# Recognition of an FAD-binding FR-type domain-containing protein by an antibody Fv

The target was a bacterial FAD-binding FR-type domain-containing protein: MSSAAAAGNPWANPYLIQSATIVEKIREAEDIDTYRLRFVDEQVRRSYRFAAGQFNMVYLFGVGEVAISIVSDPDEPESLDHTIRVVGRVTKAIADLKPGDVLGIRGPFPERSSAQARGTLHEGF

The starting Fv, numbered sequentially along each chain, was: VH: QVQLVQSGAEVKKPGASVKVSCKASGYTFTKRTINWVRQATGQGLEWMGWISPKSGKTGYAQKFQGRVTMTRNTSISTAYMELSSLRSEDTAVYYCARGYGDSGDSGFGYWGQGTTVTVSS VL: QSVLTQPPSVSAAPGQKVTISCSGSSSNIGEYEVSWYQQLPGTAPKLLIYDDNKRPSGIPDRFSGSKSGTSATLGITGLQTGDEADYYCGTDDDSFITEPVFGGGTKLTVL

In silico complex, binder last:
């Protein structure tokens, strides 16, 4: 598991932020939306891979980031979906975005370690 | 006016499943998520997950991923939580809950009366 | 274990004031709004405070909430014997995926 598939250069460092455009915003309820994302860079988009249960840090420049599970099909990795509850400052700002707007994505990370994702470059694994 | 009314108490053996219902009234059922929270005897509150009644999408707490299934029937304004592979530590009161305000507000303002599930060997 | 720490118990006499603390971190109270719940014996939790310091309709103003840094406080003045209950703080936590979390609870005894 720790031997990543021979990752293309874009995913060798999961702490690099990659830009993704909101292709679609689907209202799930008044307090939660699903964001369908598409990476801006074609090589990033084609090389991105994840497993069920993994998460990304979803980043909004100038505001912050939040740890959100990936809810799309890992067998169709060019489509990346995140369902985000509106619960705080960062997610409230994300909820104001529209299709065409850009978010940052870094990951994917193991399903048990969002704190690890934030601070693990120095811990080794 | 908002009310959440849950199904009655259940007694189960280890390895079984339980399905708890939560009937909502007093608001438009499809507008707000339903959350499930449990409380073991003498213990604190533990969030289990949410369901959107509009789309049926769910998000589960990591601890319950793989054992919990949340569903709904919009024609009768009812949400369901099913927990499988029951163990004695699943003995608890199970609550459904809804957020207080119209959007974005913190806190669960509306709670069902609770459903006691006892898992005994 | 809860990521939000509350004292296990507090006590005070009728008519007195009590405060209940809820200590967290930058991944929860420092970033997300805090709620407080009262749970009378044998009943469901009841929302007392939302959005750090607001009261739902029907909650008397002797209940108050405040937040500073990574800690939140519930204040109760003019204590009544009917206030004897368990009290929980709640918020969201993003130390893993962002999800609701509750404090371990504080038993208030009115002597």
């Amino acid at each position: 598991m720790s031997s990543a598939a021979a990752a293309g250069n874009p995913w060798a460092n999961p702490y690099l932020i990659q830009s993704a455009t909101i292709v679609e915003k689907i209202r799930e309820a008044e307090d939660i939306d699903t964001y369908r994302l598409r990476f801006v860079d074609e090589q990033v988009r084609r090389s991105y891979r994840f497993a069920a249960g993994q998460f990304n840090m979803v980043y909004l420049f100038g505001v912050g980031e939040v740890a959100i599970s990936i809810v799309s099909d890992p067998d169709e990795p060019e489509s990346l979906d995140h369902t985000i509850r509106v619960v705080g400052r960062v997610t409230k700002a994300i909820a104001d975005l529209k299709p065409g707007d850009v978010l940052g994505i870094r990951g994917p990370f193991p399903e048990r370690s969002s704190a690890q994702a934030r601070g693990t470059l120095h811990e080794g694994f | 006016q908002v009310q959440l009314v849950q199904s009655g108490a259940e007694v189960k053996k280890p390895g079984a499943s339980v399905k708890v219902s939560c009937k909502a009234s007093g608001y438009t059922f499809t507008k707000r998520t339903i959350n499930w929270v449990r409380q073991a005897t003498g213990q604190g509150l533990e969030w289990m997950g949410w369901i959107s009644p509009k789309s049926g999408k769910t998000g589960y707490a990591q601890k319950f991923q793989g054992r919990v299934t949340m569903t709904r029937n919009t024609s009768i304004s009812t949400a369901y939580m099913e927990l499988s592979s029951l163990r004695s530590e699943d003995t608890a009161v199970y609550y459904c809950a809804r957020g207080y305000g119209d959007s974005g507000d913190s806190g669960f303002g509306y709670w069902g009366q609770g459903t006691t599930v006892t898992v005994s060997s | 274990q809860s990521v939000l720490t509350q004292p296990p118990s507090v006590s005070a006499a009728p008519g007195q004031k009590v405060t209940i603390s809820c200590s967290g971190s930058s991944s929860n109270i420092g970033e997300y709004e805090v709620s407080w719940y009262q749970q009378l014996p044998g009943t469901a939790p009841k929302l007392l405070i939302y959005d750090d310091n607001k009261r739902p309709s029907g909650i008397p103003d002797r209940f108050s909430g405040s937040k500073s840094g990574t800690s939140a406080t519930l204040g109760i003045t003019g204590l009544q014997t009917g206030d004897e209950a368990d009290y929980y703080c709640g918020t969201d936590d993003d130390s893993f995926i962002t999800e609701p979390v509750f404090g371990g609870g504080t038993k208030l005894t009115v002597l």

All structures and binding effects here are computed predictions, and experiments might show otherwise.

## Round 1. Light Phe96

With leucine in place of light Phe96, binding was predicted to be comparable. The ring had touched target Phe55, Glu111, Arg112 and Ser114. Leucine lay against only Arg112, while its backbone hydrogen-bonded to Ser114, so the ring's broader coverage seemed dispensable. The starting design remained the reference, the best design so far and the basis for the next swap.

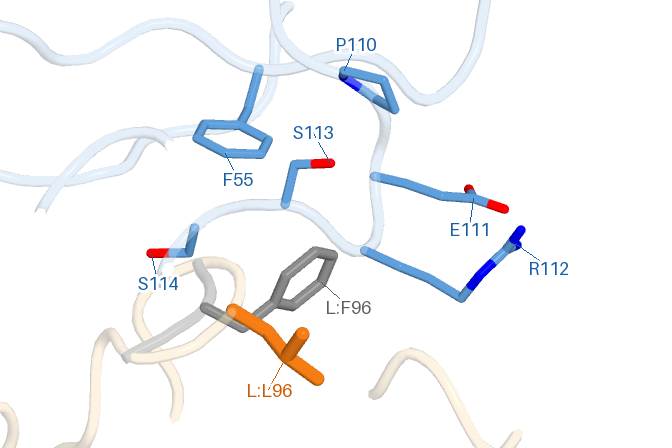
Leucine in place of light Phe96 near target Phe55, Glu111, Arg112 and Ser114, with the old side chain gray, the new one orange and target residues blue. Each close-up shows one of several predicted models, with close polar atoms joined by dashes; the description keeps to bonds found in a majority of the models.

## Round 2. Heavy Thr33 and light Phe96

In this binder, asparagine in place of both heavy Thr33 and light Phe96 sharply reduced predicted binding. Thr33 had hydrogen-bonded to target Asp31, and Phe96 had covered the patch around target Phe55. The variant could not be placed reliably on the target, so neither swap could be singled out, and both were dropped.

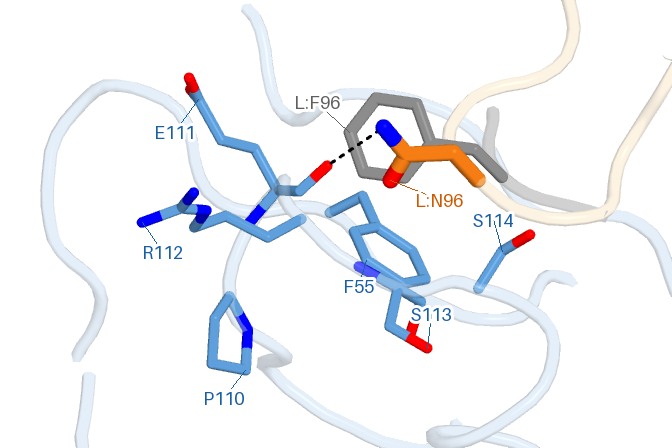
Asparagine in place of light Phe96, near target Phe55 and Pro110 through Ser114.

## Round 3. Light Thr98

The variant with isoleucine in place of light Thr98 was expected to bind more strongly. Isoleucine preserved the main-chain hydrogen bond with target Ala67 but traded the threonine hydroxyl's bond to that backbone for contact with target Val66. Both side chains are beta-branched, and the nonpolar one probably suited its valine neighbor better. Elsewhere, heavy Arg32 settled against target Glu30, which lost its salt bridge to heavy Lys31. This variant became the reference.

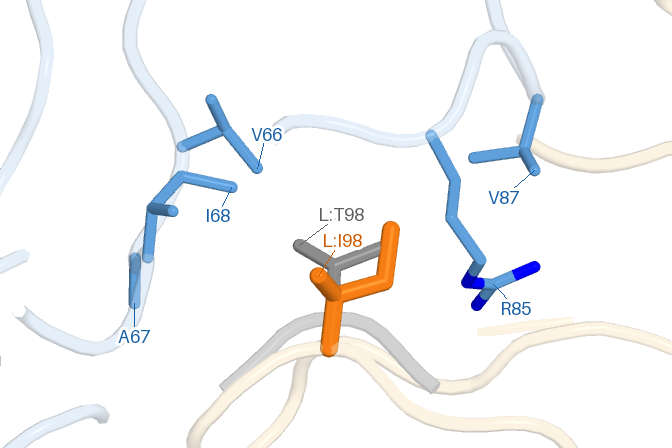
Isoleucine in place of light Thr98, near target Val66, Ala67 and Val87.

## Round 4. Light Asp94

The prediction was that glycine in place of light Asp94 left binding essentially unchanged. The aspartate had rested against target Arg118 in a salt bridge, whereas glycine made no lasting contact. The ion pair may have barely repaid the cost of shedding water. The reference kept Asp94.

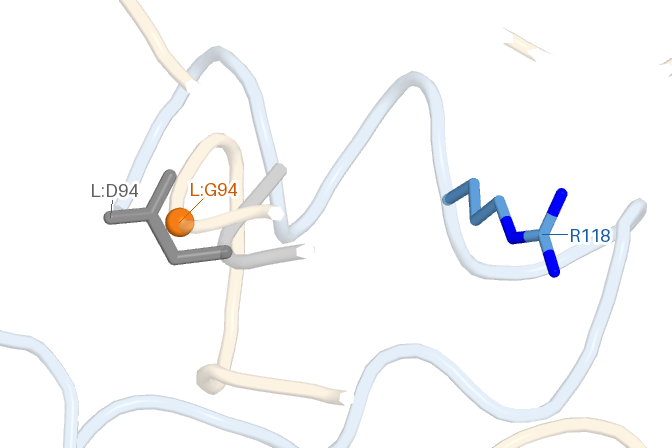
Glycine in place of light Asp94, near target Arg118.

## Round 5. Heavy Trp50

With valine in place of heavy Trp50, the modelled Fv bound about as before. The indole had leaned on target Ile32 and Thr83. Valine found no persistent partner, and heavy Lys57 lost its salt bridge to target Glu28. The contacts did not explain why these losses cost so little. The reference kept Trp50.

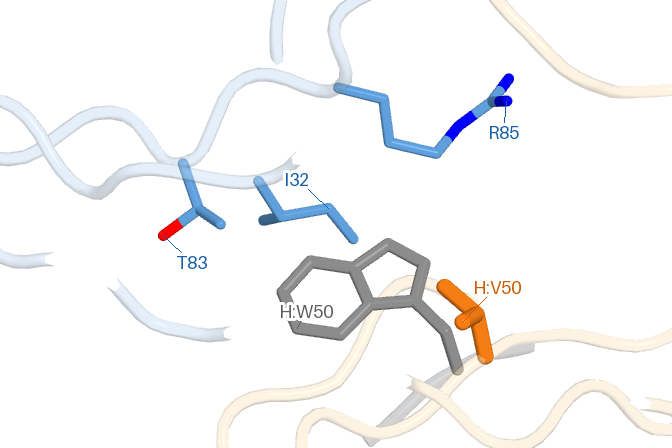
Valine in place of heavy Trp50, near target Ile32, Thr83 and Arg85.

## Round 6. Light Pro100

The model suggested that aspartate in place of light Pro100 left affinity far lower than before. Proline had sat against target Arg85, and no dependable complex emerged without it. Although an acid might seem to suit an arginine, light Asp92 already paired with this one. The swap may have crowded negative charges together or relaxed a loop shape that proline maintained. It was discarded.

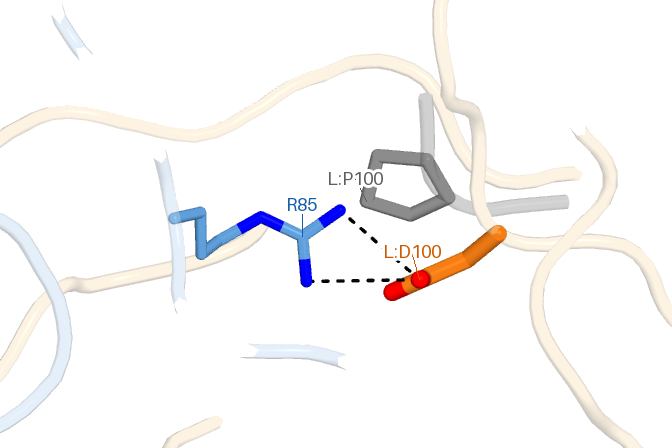
Aspartate in place of light Pro100, near target Arg85.

## Round 7. Heavy Thr58

With phenylalanine in place of heavy Thr58, computed binding was comparable. Neither residue engaged the target consistently. Target Glu30 regained its salt bridge with heavy Lys31 and lost touch with heavy Arg32. Light Asp94 lost its bridge to target Arg118, and light Phe96 no longer nestled against target Ser114. These shifts had no evident net effect, and the reference stood.

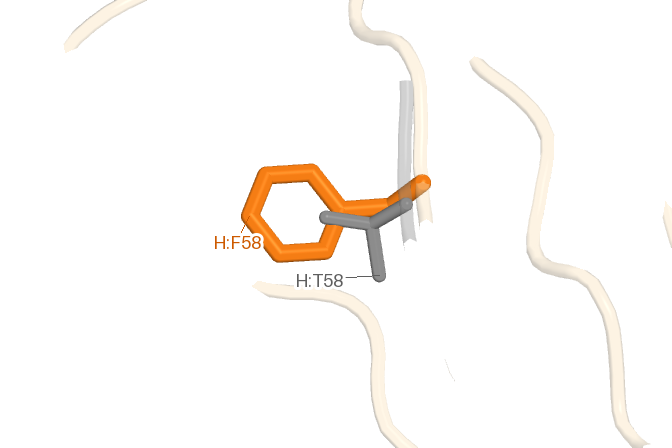
Phenylalanine in place of heavy Thr58, with no target residue near enough to show.

## Round 8. Light Phe96

In this binder, glycine in place of light Phe96 did not appreciably alter predicted binding. The ring's contacts with target Glu111, Arg112 and Ser114 vanished, but the backbone hydrogen bond to Ser114 survived. Possibly in compensation, heavy Gln62 met target Glu111, and light Ser95 formed a main-chain hydrogen bond with target Ala115. Phe96 stayed in the reference.

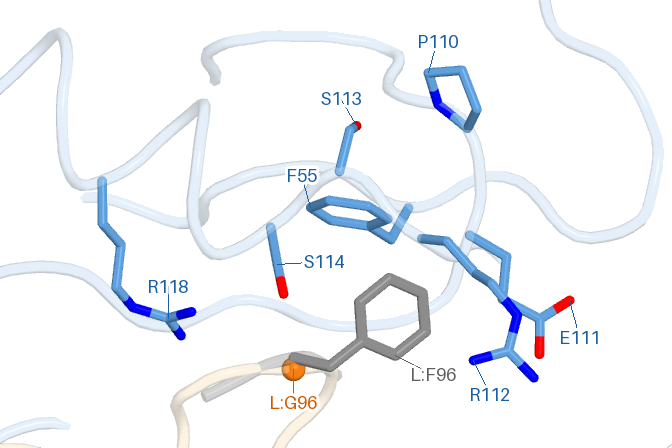
Glycine in place of light Phe96, near target Phe55, Glu111, Arg112 and Ser114.

## Round 9. Heavy Ser55

The variant with aspartate in place of heavy Ser55 was expected to bind about as strongly. Serine's hydrogen bond to target Glu28 gave way to a close approach of like charges, perhaps screened by solvent or nearby heavy Lys57. Light Phe96 gained contact with target Ser113, while heavy Arg32 left target Glu30. The swap was not kept.

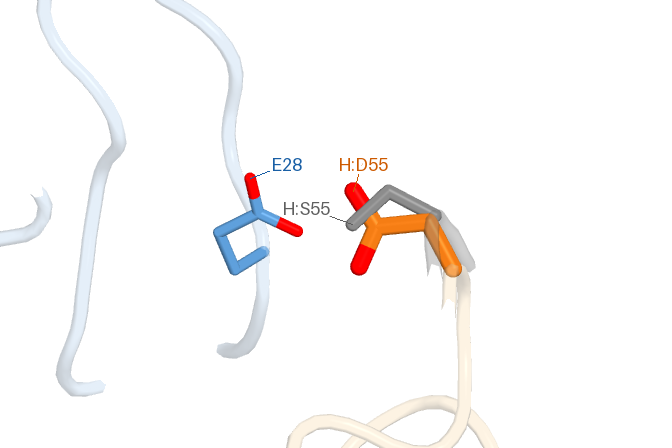
Aspartate in place of heavy Ser55, near target Glu28.

## Round 10. Heavy Ser55 and light Pro100

The prediction was that lysine in place of heavy Ser55, with tyrosine in place of light Pro100, greatly weakened binding. The old residues had met target Glu28 and Arg85, respectively, but the new arrangement was too uncertain to interpret. Round 6 cast suspicion on losing the proline, without clearing the lysine. Neither swap went forward.

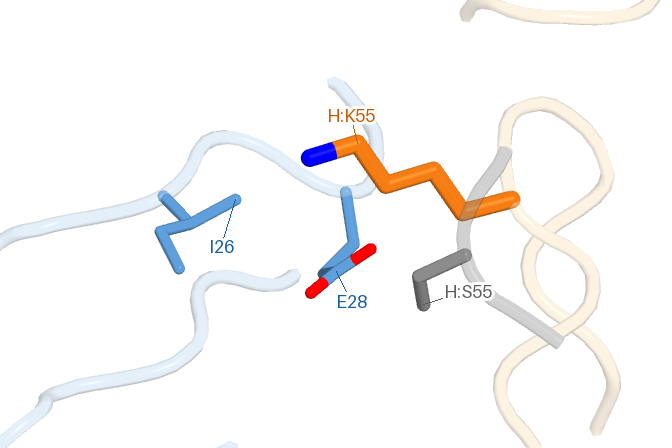
Lysine in place of heavy Ser55, near target Ile26 and Glu28.

## Round 11. Light Asp92 and Asp94

With phenylalanine in place of light Asp92 and tryptophan in place of light Asp94, the modelled Fv bound far more loosely. Asp92 had paired with target Arg85 and touched target Val87, while Asp94 had paired with target Arg118. No trustworthy structure resulted. Since glycine had been tolerated at position 94, the likelier causes were the loss of Asp92 or the added aromatic bulk. The reference was unchanged.

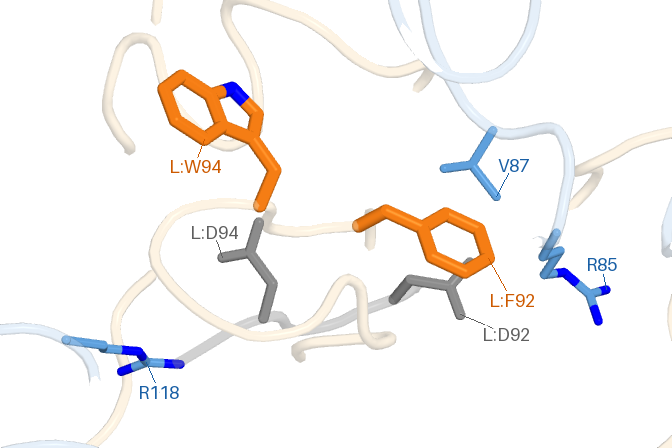
Phenylalanine in place of light Asp92 and tryptophan in place of light Asp94, near target Arg85, Val87 and Arg118.

## Round 12. Heavy Thr58

The model suggested that proline in place of heavy Thr58 left affinity roughly where it was. Neither side chain held a target contact, which probably explained the tolerance, although heavy Thr33 drew away from target Ile32. The reference retained threonine.

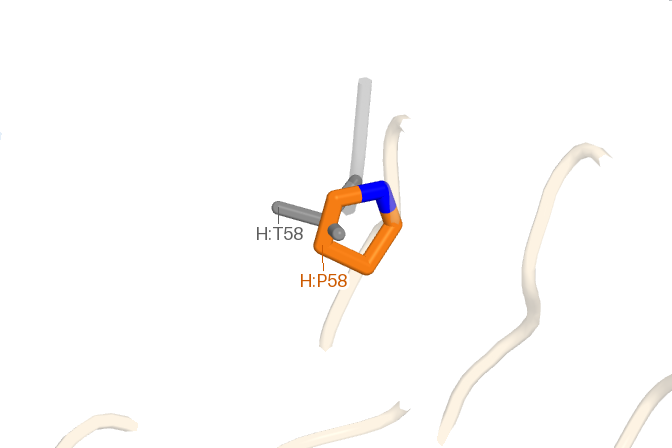
Proline in place of heavy Thr58, with no target residue within range.

## Round 13. Heavy Trp50 and light Tyr32

With valine in place of heavy Trp50 and glycine in place of light Tyr32, binding was predicted to be much poorer. Trp50 had touched target Ile32 and Thr83, and Tyr32 had lain across target Val87 and Gly88. The variant had no well-defined binding geometry. Valine alone had been tolerated in round 5, which implicated the loss of tyrosine or of both rings together. The pair was set aside.

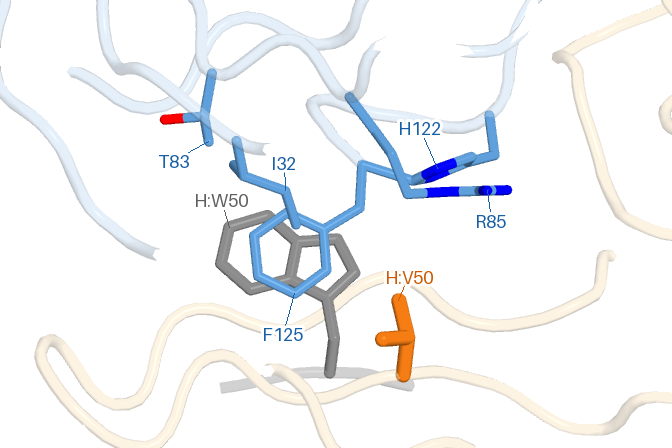
Valine in place of heavy Trp50, near target Ile32, Thr83 and Arg85.

## Round 14. Heavy Ser55 and Lys57

In this binder, arginine in place of both heavy Ser55 and heavy Lys57 greatly boosted predicted binding. Where serine had offered target Glu28 a hydrogen bond, Arg55 formed a salt bridge and also reached target Ile26. Arg57 kept the lysine's close contact and salt bridge with Glu28 and added a bridge to target Asp81, despite approaching positively charged target Arg36. Heavy Ser103 lost contact with target Asp31.

Arginine's length and broad charged head plausibly let the pair engage acidic and nonpolar surfaces together, although their separate contributions were unresolved. Both swaps entered the reference.

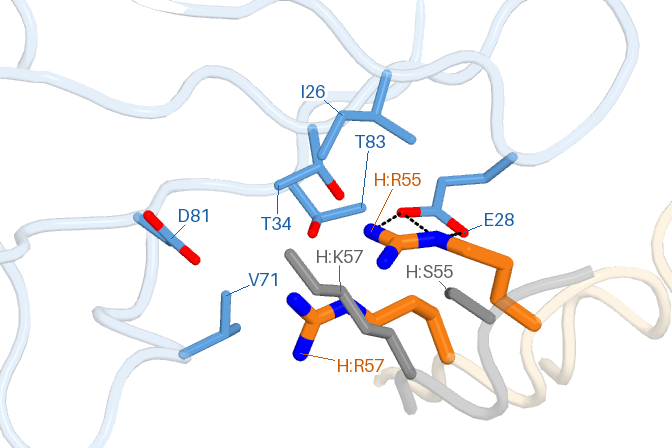
Arginine in place of heavy Ser55 and Lys57, near target Ile26, Glu28 and Asp81.

## Round 15. Heavy Ser52

The variant with threonine in place of heavy Ser52 was expected to bind more strongly. Serine had touched target Glu28 and hydrogen-bonded to its backbone. Threonine gave up that bond but fitted against target Glu28, Ala29 and Ile32, suggesting that its extra methyl group filled a small nonpolar space. This variant became the reference.

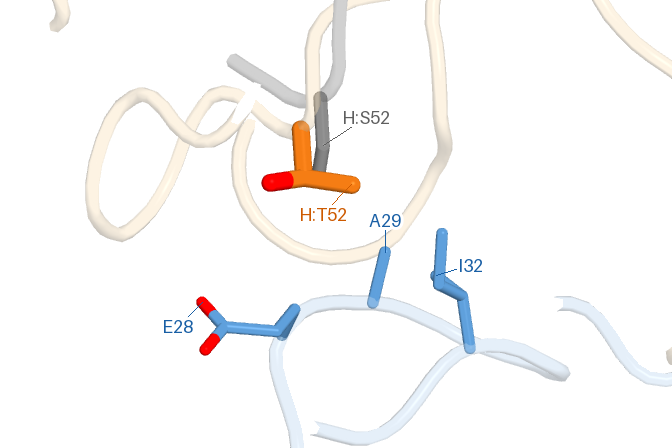
Threonine in place of heavy Ser52, near target Glu28, Ala29 and Ile32.

## Round 16. Heavy Lys54 and Arg57

The prediction was that arginine in place of heavy Lys54, with tyrosine in place of heavy Arg57, weakened binding. Lys54 had only grazed target Arg27 and Glu28, whereas Arg54 hydrogen-bonded to the Arg27 backbone. Tyr57 rested on target Thr34 and Val71, giving up the salt bridge with Glu28, and heavy Thr52 lost contact with target Ala29. The missing ion pair was a plausible cause, but neither swap was tested alone. Both were dropped.

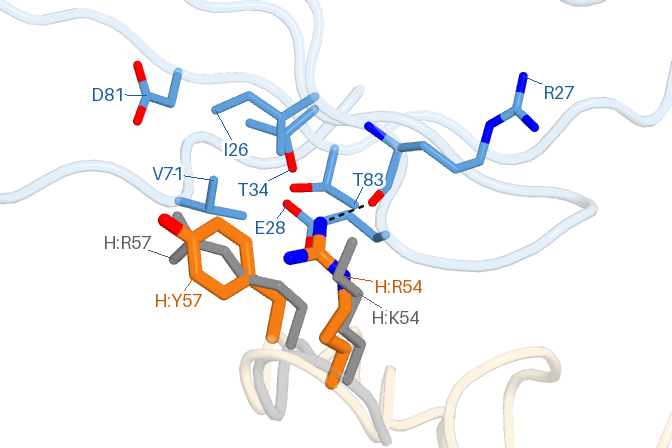
Arginine in place of heavy Lys54 and tyrosine in place of heavy Arg57, near target Arg27, Glu28, Thr34 and Val71.

## What the predictions favored

The best design came from round 15 and carried light Ile98 with heavy Thr52, Arg55 and Arg57. It was predicted to bind far better than the start, and its sequence was: VH: QVQLVQSGAEVKKPGASVKVSCKASGYTFTKRTINWVRQATGQGLEWMGWITPKRGRTGYAQKFQGRVTMTRNTSISTAYMELSSLRSEDTAVYYCARGYGDSGDSGFGYWGQGTTVTVSS VL: QSVLTQPPSVSAAPGQKVTISCSGSSSNIGEYEVSWYQQLPGTAPKLLIYDDNKRPSGIPDRFSGSKSGTSATLGITGLQTGDEADYYCGTDDDSFIIEPVFGGGTKLTVL

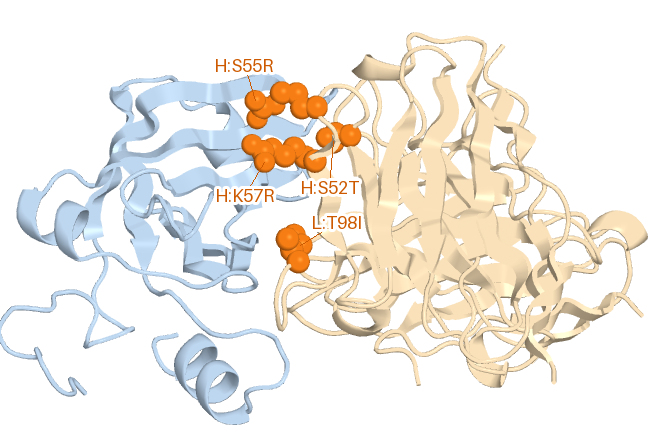
The whole final complex, with the target pale blue, the binder pale orange and side chains that differ from the start as orange spheres.

In the heavy chain, the predictions favored long, positive side chains at 55 and 57, both directed at target Glu28, and a small branched residue at 52 against target Ala29 and Ile32. In the light chain, they favored a branched hydrophobe at 98, bonded through its backbone to target Ala67 and finally resting against target Val87, and proline at 100 beside target Arg85.

The final model also paired light Asp92 with target Arg85 and laid light Tyr32 over target Val87 and Gly88, although the case for keeping that acid and ring rested on double swaps. Light Glu31 and Glu33 formed salt bridges with target Arg89 and Lys92, respectively, but were never varied.

Heavy 50 and 58 and light 94 and 96 tolerated the single swaps tried. The predictions argued most directly against replacing light Pro100. They also disfavored bulky aromatics at both light 92 and 94, removing heavy Trp50 and light Tyr32 together, asparagines at both heavy 33 and light 96, and tyrosine at heavy 57 combined with arginine at heavy 54.